# Side-chain recognition between a minibinder and UPF0225 protein EDD28_1540

The target is the bacterial UPF0225 protein EDD28_1540, or possibly one domain of it.

Target sequence: MPDRPADERRPVDAHRPAADGQAKAKADPCPCRSRRPFDECCGPVLAGAATPPTAEALMRSRFTAYARGDVDHVLRTWHPRTRPADLVLDDDLAWVALQIVSATDGGPDGPVGTVHFRASYRSPTGRGVLEETSRFERVDGEWRYVDGDVR

Starting minibinder: MIDLESLSDEELLRVAEEFAEDPERYAEDAREAATLRNRILRELKRRGLKKAFYEKMPEKYAWLFR

In silico complex, binder last:
Amino acid sequence: MPDRPADERRPVDAHRPAADGQAKAKADPCPCRSRRPFDECCGPVLAGAATPPTAEALMRSRFTAYARGDVDHVLRTWHPRTRPADLVLDDDLAWVALQIVSATDGGPDGPVGTVHFRASYRSPTGRGVLEETSRFERVDGEWRYVDGDVR
Amino acid sequence: MIDLESLSDEELLRVAEEFAEDPERYAEDAREAATLRNRILRELKRRGLKKAFYEKMPEKYAWLFR
Repeated sequence: MPDRPADERRPVDAHRPAADGQAKAKADPCPCRSRRPFDECCGPVLAGAATPPTAEALMRSRFTAYARGDVDHVLRTWHPRTRPADLVLDDDLAWVALQIVSATDGGPDGPVGTVHFRASYRSPTGRGVLEETSRFERVDGEWRYVDGDVR
Repeated sequence: MIDLESLSDEELLRVAEEFAEDPERYAEDAREAATLRNRILRELKRRGLKKAFYEKMPEKYAWLFR
């Protein structure tokens, strides 16, 4: 067999310039389970091109950052008062799904808010769920994660 | 802040368990708790004890190392 037509399926840089604004990697649904494509949901936030307008939007972006191993986004969005000096993500944890249970305050105009969520994960010993009510505060107009209560 | 490097393996696992169950025993605020969490994870990895900890605290694992 000739080598595969796989070369022919070469991802198609040939079709357009380095796709910016287009939904290439973004045909993929966002890891945060918002039902939107990544490029229309958490992608711009992780890239620094958009600011989350609500505490919930920030929470979704942080989950996506954890799922992608994006330590810088997690640290950058942590409230300065509570931010750890560094952050070590455990590479044996795979975050696979997020469910937002509820949110109290945290809208575009308020100073504080909370988000209650369930985050599903896989680990070497099986599957599990982290359930947390996270607190958020606005700092200089941007939402930041403060801390949370795990249930 | 407790000196994790001076603990035996058994003591380190016990401290990690106690911290996972009651972080306020070891930390006065969220920043200290996050710092200690990172130190515990790092030391467990250095000693090859992560799996032993997972088996002791499966329901708290994700909270501790998120």

All structures and changes in binding described here are computed predictions, unconfirmed by measurement.

## The third helix and the tail

The first mutant carries K50Y, in the binder's third helix. The original Lys50 forms salt bridges with an acidic target loop, at Asp90, Asp91 and Asp92. Predicted binding drops sharply, so the starting sequence remains the working design. The mutant cannot be placed reliably on the target, but a plausible reading is that tyrosine, introduced alone, leaves these aspartates short of a positive partner.

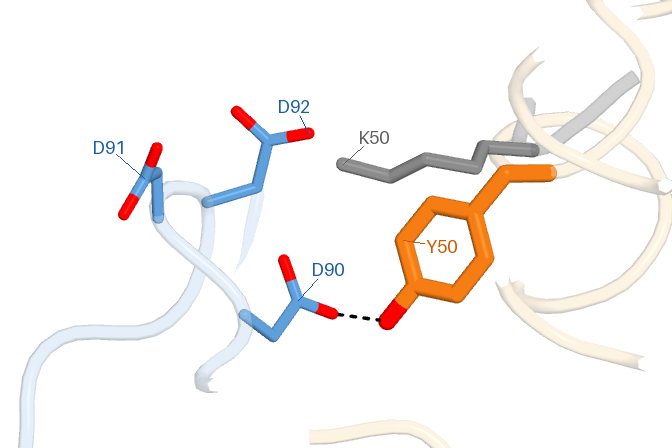
K50Y beside target Asp90, Asp91 and Asp92, with the old side chain in gray, the new one in orange and target residues in blue. Here and below, any dashes link polar atoms that lie close in one sampled model; some don't hold up in repeat predictions, and the text doesn't count them.

Y54E+F65D+R66K alters the same helix and the tail that follows it. Binder Tyr54 hydrogen-bonds to target Asp90 and rests on Pro124, Phe65 grazes target Asp90 and Leu93, and Arg66 meets target Trp95, Glu132 and Tyr145. This mutant should bind less avidly than the working design and is set aside. No dependable structure emerges. New carboxylates near Asp90 could be repelled, though no single swap can be blamed.

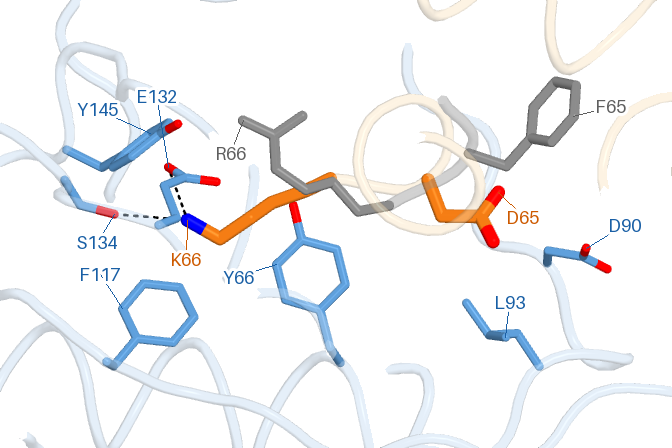
R66K and F65D, with target residues including Asp90, Leu93, Glu132 and Tyr145.

P58M replaces a tail proline that only brushes target Tyr121 and Thr125. The modelled interaction is far weaker than that of the working design, and proline stays. The mutant's placement is uncertain, and such light contacts do not explain the loss. Proline's ring restricts the backbone, so it may help set the tail's course.

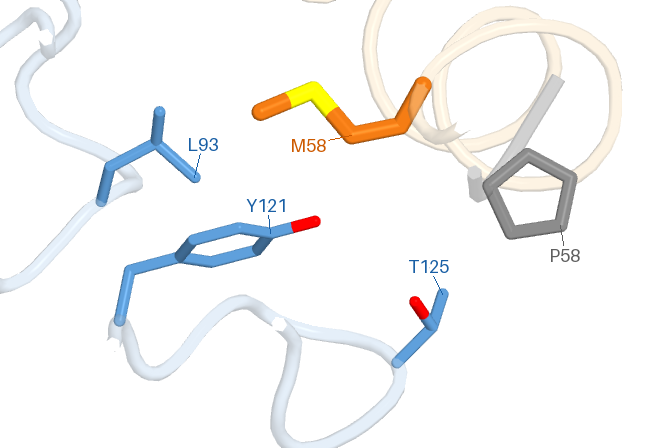
P58M near target Leu93, Tyr121 and Thr125.

K50H returns to the lysine that pairs with target Asp90, Asp91 and Asp92. The swap yields a looser predicted binder, with no trustworthy bound arrangement, and is dropped. Histidine is shorter than lysine and mostly uncharged at neutral pH, which probably makes it a poor partner for a cluster of carboxylates.

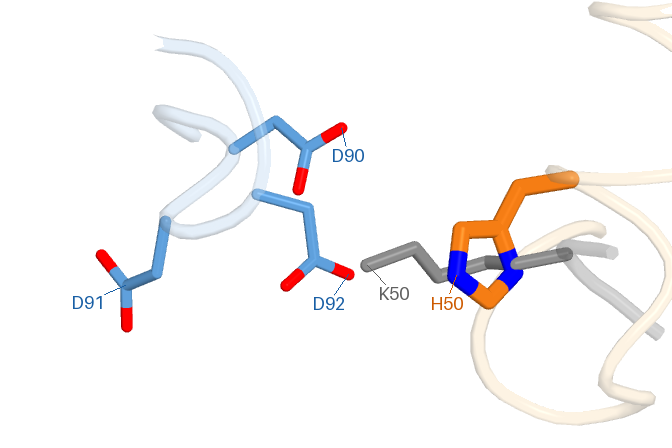
K50H facing target Asp90, Asp91 and Asp92.

## The arginines of the second helix

R42K changes a binder arginine that forms a salt bridge with target Asp86. In the calculation the swap appears neutral, and the working design keeps arginine. Lys42 preserves the bridge and also leans on target Val88, suggesting that either positive side chain can serve here.

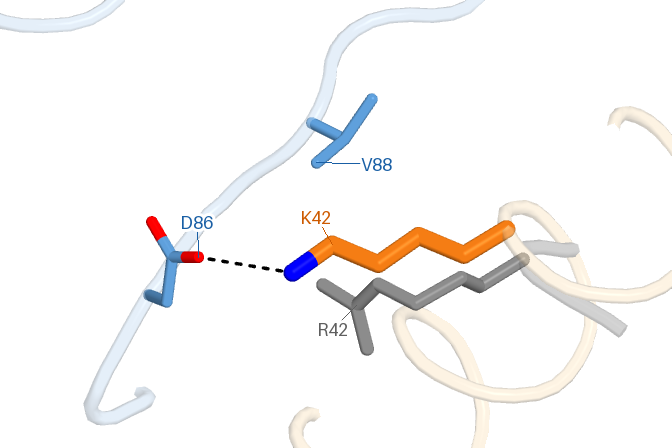
R42K with target Asp86 and Val88.

R31M replaces an arginine that hydrogen-bonds to the target backbone at Pro80, Arg81 and Arg83. Computed binding falls, and Arg31 is retained. The new contacts cannot be assigned with confidence. Methionine is long and flexible but has no side-chain donor, so it presumably cannot hold the backbone carbonyls as a guanidinium group does.

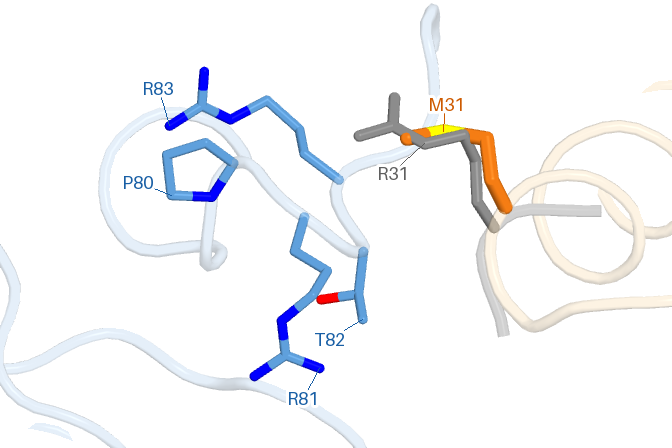
R31M beside the target loop from Pro80 to Arg83.

## The tail and its neighbours

L41F+Y61K+R66W combines a swap in the second helix with two in the tail. Binder Leu41 lies against target Val88 and Asp90, Tyr61 skims target Leu93, and Arg66 pairs with target Glu132 while contacting Trp95 and Tyr145. The mutant should bind about as avidly as the working design and is not adopted. Phe41 keeps only the Asp90 contact, Lys61 settles against target Tyr121, and Trp66 makes only glancing contacts, including target Tyr66 and Trp78. Gains and losses may cancel, or the arginine's polar contacts may be dispensable.

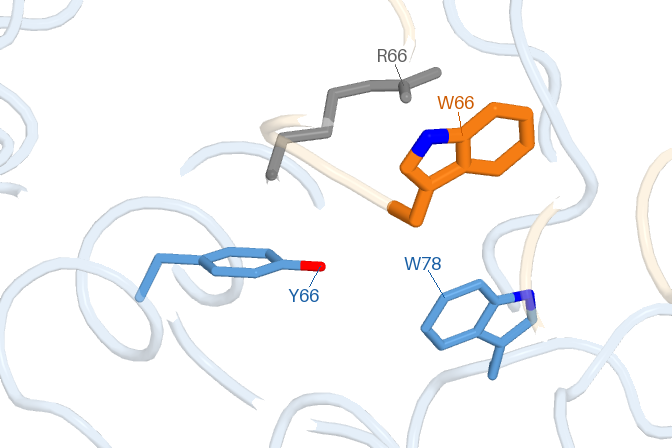
R66W near target Tyr66 and Trp78, with the old binder superimposed on the new pose.

L64N alters a tail leucine that has no persistent contact with the target. The predicted interaction is stronger, and this mutant becomes the working design. Asn64 has no lasting partner either. Elsewhere, binder Lys51 gains a contact with target Pro124, and binder Trp63 loses one with target Val150. These shifts do not clearly explain the gain; asparagine may suit the solvent or the local backbone shape better.

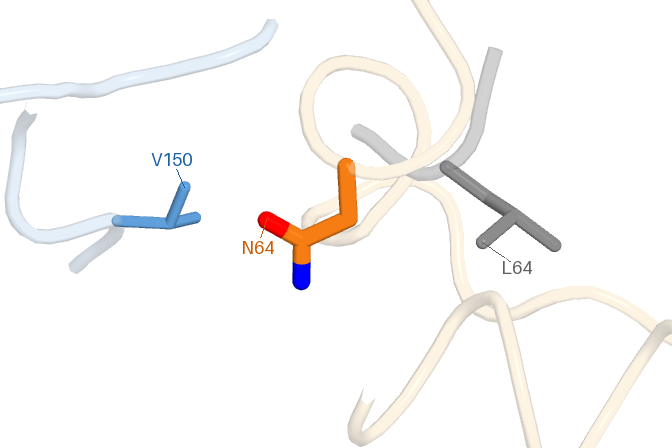
L64N, shown with target Val150.

E59W, made on this new background, replaces a tail glutamate whose backbone hydrogen-bonds to target Tyr121. It yields a much looser binder in the prediction and is discarded. No reliable complex is available to show why. Since the original bond uses the main chain, the bulky indole may act indirectly, by disturbing how the tail lies.

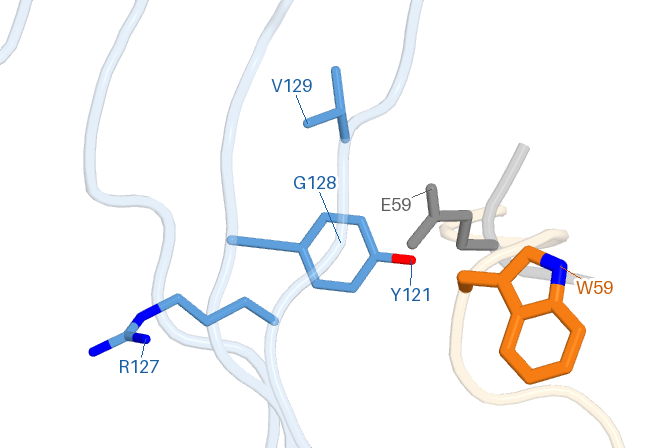
E59W near target Tyr121, Arg127, Gly128 and Val129.

## Around target Tyr121 and Pro124

Y54I removes the binder tyrosine that hydrogen-bonds to target Asp90 and now nestles against Leu93, Ser123 and Pro124. The swap appears to compromise modelled binding and is not kept. Ile54 touches only Pro124, and binder Leu41 loses its contact with Asp90. A short, branched side chain seems unable to span the two target loops.

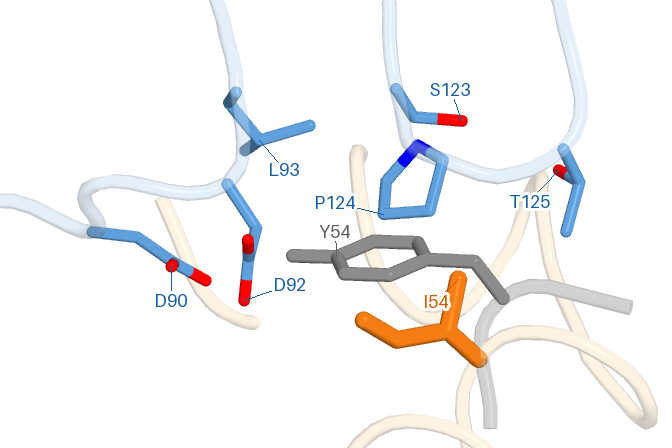
Y54I among target Asp90, Leu93, Ser123, Pro124 and their neighbours.

Y54M replaces the same tyrosine, with its contacts on both loops. Predicted binding drops, and Tyr54 stays. Met54 also retains only Pro124. Binder Tyr61 picks up target Asp90 and Leu93, but binder Lys51 and Glu59 lose their contacts with target Pro124 and Tyr121, respectively. Together, the two swaps suggest that hydrophobicity alone cannot replace the ring's shape and reach.

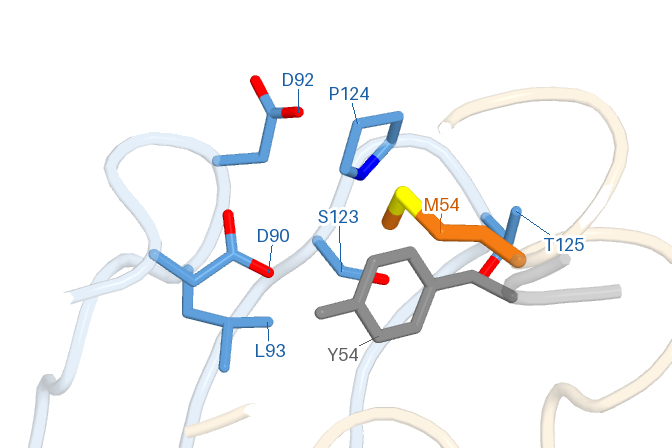
Y54M with target residues including Asp90, Leu93, Ser123 and Pro124.

E59A trims the glutamate whose main chain bonds to target Tyr121. This mutant should bind less avidly than the working design, which is left unchanged. Ala59 loses the bond and only grazes target Tyr121 and Val129, while binder Lys51 leaves target Pro124. With both a large and a small replacement disfavored, glutamate may help position this stretch of backbone.

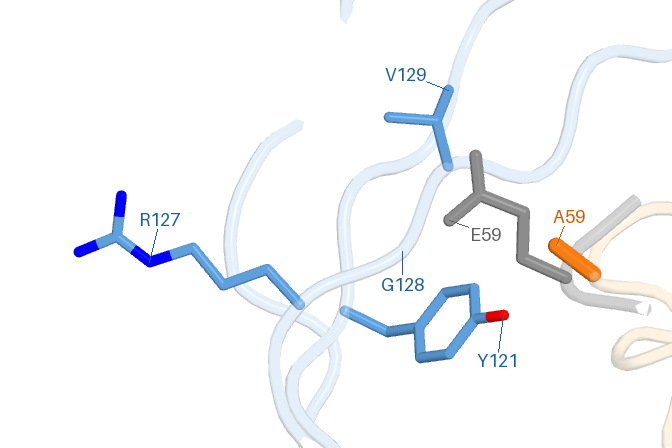
E59A beside target Tyr121, Arg127, Gly128 and Val129.

## The target loop from Pro80 to Val88

N38S shortens a second-helix asparagine that sits against target Leu87 and Val88 and hydrogen-bonds to the Val88 backbone. The computed interaction is stronger, and the swap joins L64N in the working design. Ser38 bonds to the backbone of both Asp86 and Val88 and lies against them and Leu87. Binder Thr35 now reaches target Ala85, and binder Arg39 forms a salt bridge with Asp86. The smaller polar residue probably lets the helix sit closer to the loop.

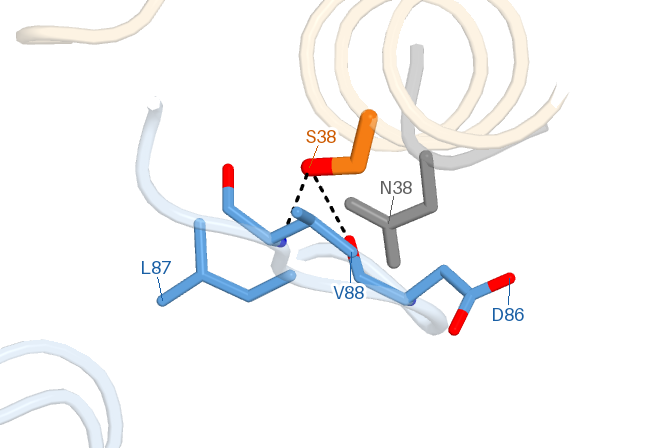
N38S against target Asp86, Leu87 and Val88.

R31W replaces the arginine that, in the current model, bonds to the backbone of target Pro80 and rests on Thr82. The result is a looser predicted binder, so arginine remains. Trp31 keeps Thr82 and bonds to the target backbone at Arg83 instead, while binder Arg39 loses its packing against Asp86. The rigid indole, with a single donor, seems a poorer match for this run of carbonyls than arginine.

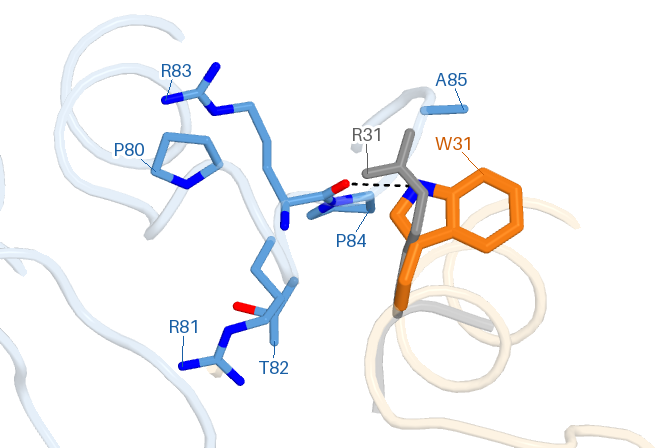
R31W along the target loop from Pro80 to Ala85.

A34M enlarges a binder alanine tucked against target Trp78 and Pro84. The swap appears to weaken computed binding and is rejected. Met34 keeps both partners, but its neighbours rearrange. Binder Arg31 trades its bond to target Pro80 for packing against Arg83, Thr35 loses target Pro84 and Ala85, and Arg37 gains a bond to the backbone of target Val88. The extra bulk probably changes how the helix is seated.

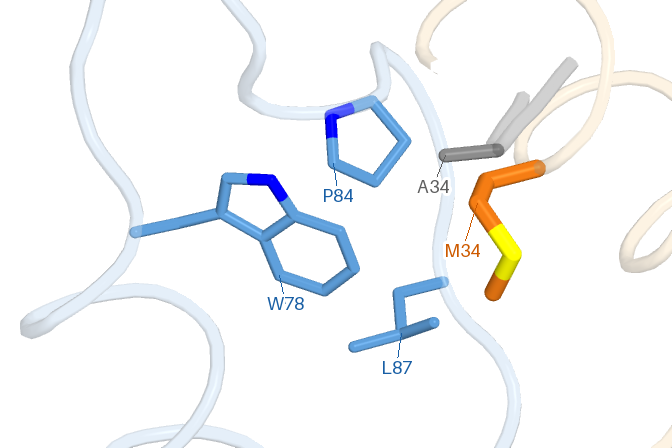
A34M with target Trp78, Pro84 and Leu87.

## The acidic loop and the binder's C-terminus

E28G+K50Y+R66L changes three separate regions. Binder Glu28, in a loop, has no regular target partner. Lys50 bridges target Asp90, Asp91 and Asp92, and Arg66 pairs with target Glu132 and touches Val150. Predicted binding rises, and all three swaps enter the working design.

The binder shifts on the target. Its Leu66 enters a hydrophobic pocket formed by target Met59, Phe63, Tyr66, Trp95, Phe117 and Leu130, while its backbone bonds to Glu132. Tyr50 hydrogen-bonds to target Asp90 and lies against Asp90, Asp92 and Pro124, and Gly28 makes no steady contact. Binder Lys45 gains salt bridges to the acidic loop, and Tyr54 gives up its Asp90 bond while regaining target Ser123. Binder Thr35 and Ala62 lose packing against target Ala85 and Trp95, respectively.

K50Y alone is strongly disfavored in the starting design, so its surroundings appear to matter. Burying leucine may favor a pose in which Lys45 supplies the missing charge, but no mutant isolates any swap's share of the gain.

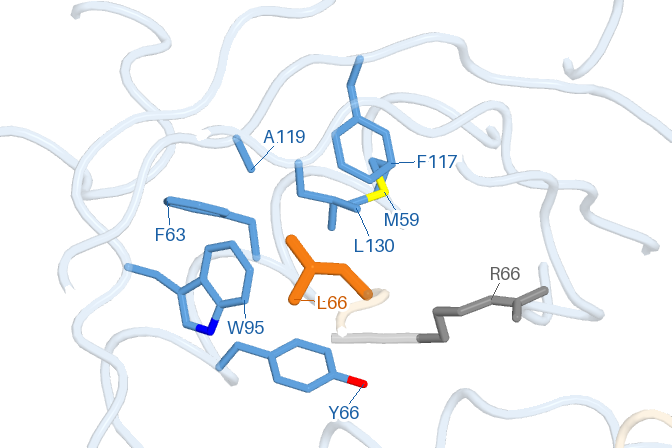
R66L among target Met59, Phe63, Tyr66, Trp95, Phe117, Ala119 and Leu130.

## The interface as a whole

The best design carries E28G+N38S+K50Y+L64N+R66L. It is predicted to bind far better than the starting minibinder, and its interface is modelled with confidence.

Final sequence: MIDLESLSDEELLRVAEEFAEDPERYAGDAREAATLRSRILRELKRRGLYKAFYEKMPEKYAWNFL

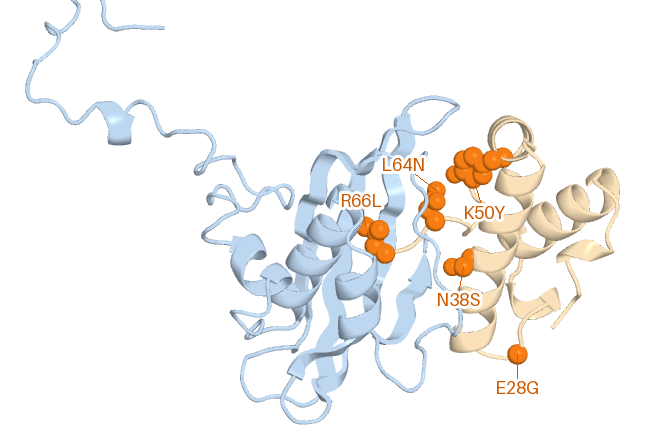
The whole final complex, with the target in pale blue, the binder in pale orange and side chains that differ from the start as orange spheres.

Along the target loop from Pro80 to Val88, the predictions favor a close-fitting helix that hydrogen-bonds to exposed backbone. On the binder, that means arginine at 31, a small residue at 34, serine at 38, and arginine or lysine at 42 opposite target Asp86. They also favor a positive partner for target Asp90 to Asp92, supplied by binder Lys50 or, in the shifted pose, by Lys45 with Tyr50 nearby. Binder Tyr54 is preferred for spanning target Leu93 and Pro124.

In the binder's tail, the favored combination keeps Pro58 and Glu59, has asparagine at 64 and places Leu66 in the hydrophobic pocket, although that leucine is tested only alongside other swaps. The predictions argue against added bulk at 34, methionine or tryptophan at 31, aliphatic residues at 54 and, less certainly, new acidic residues near target Asp90. They also disfavor removing the charge at 50 unless another positive side chain reaches the acidic loop.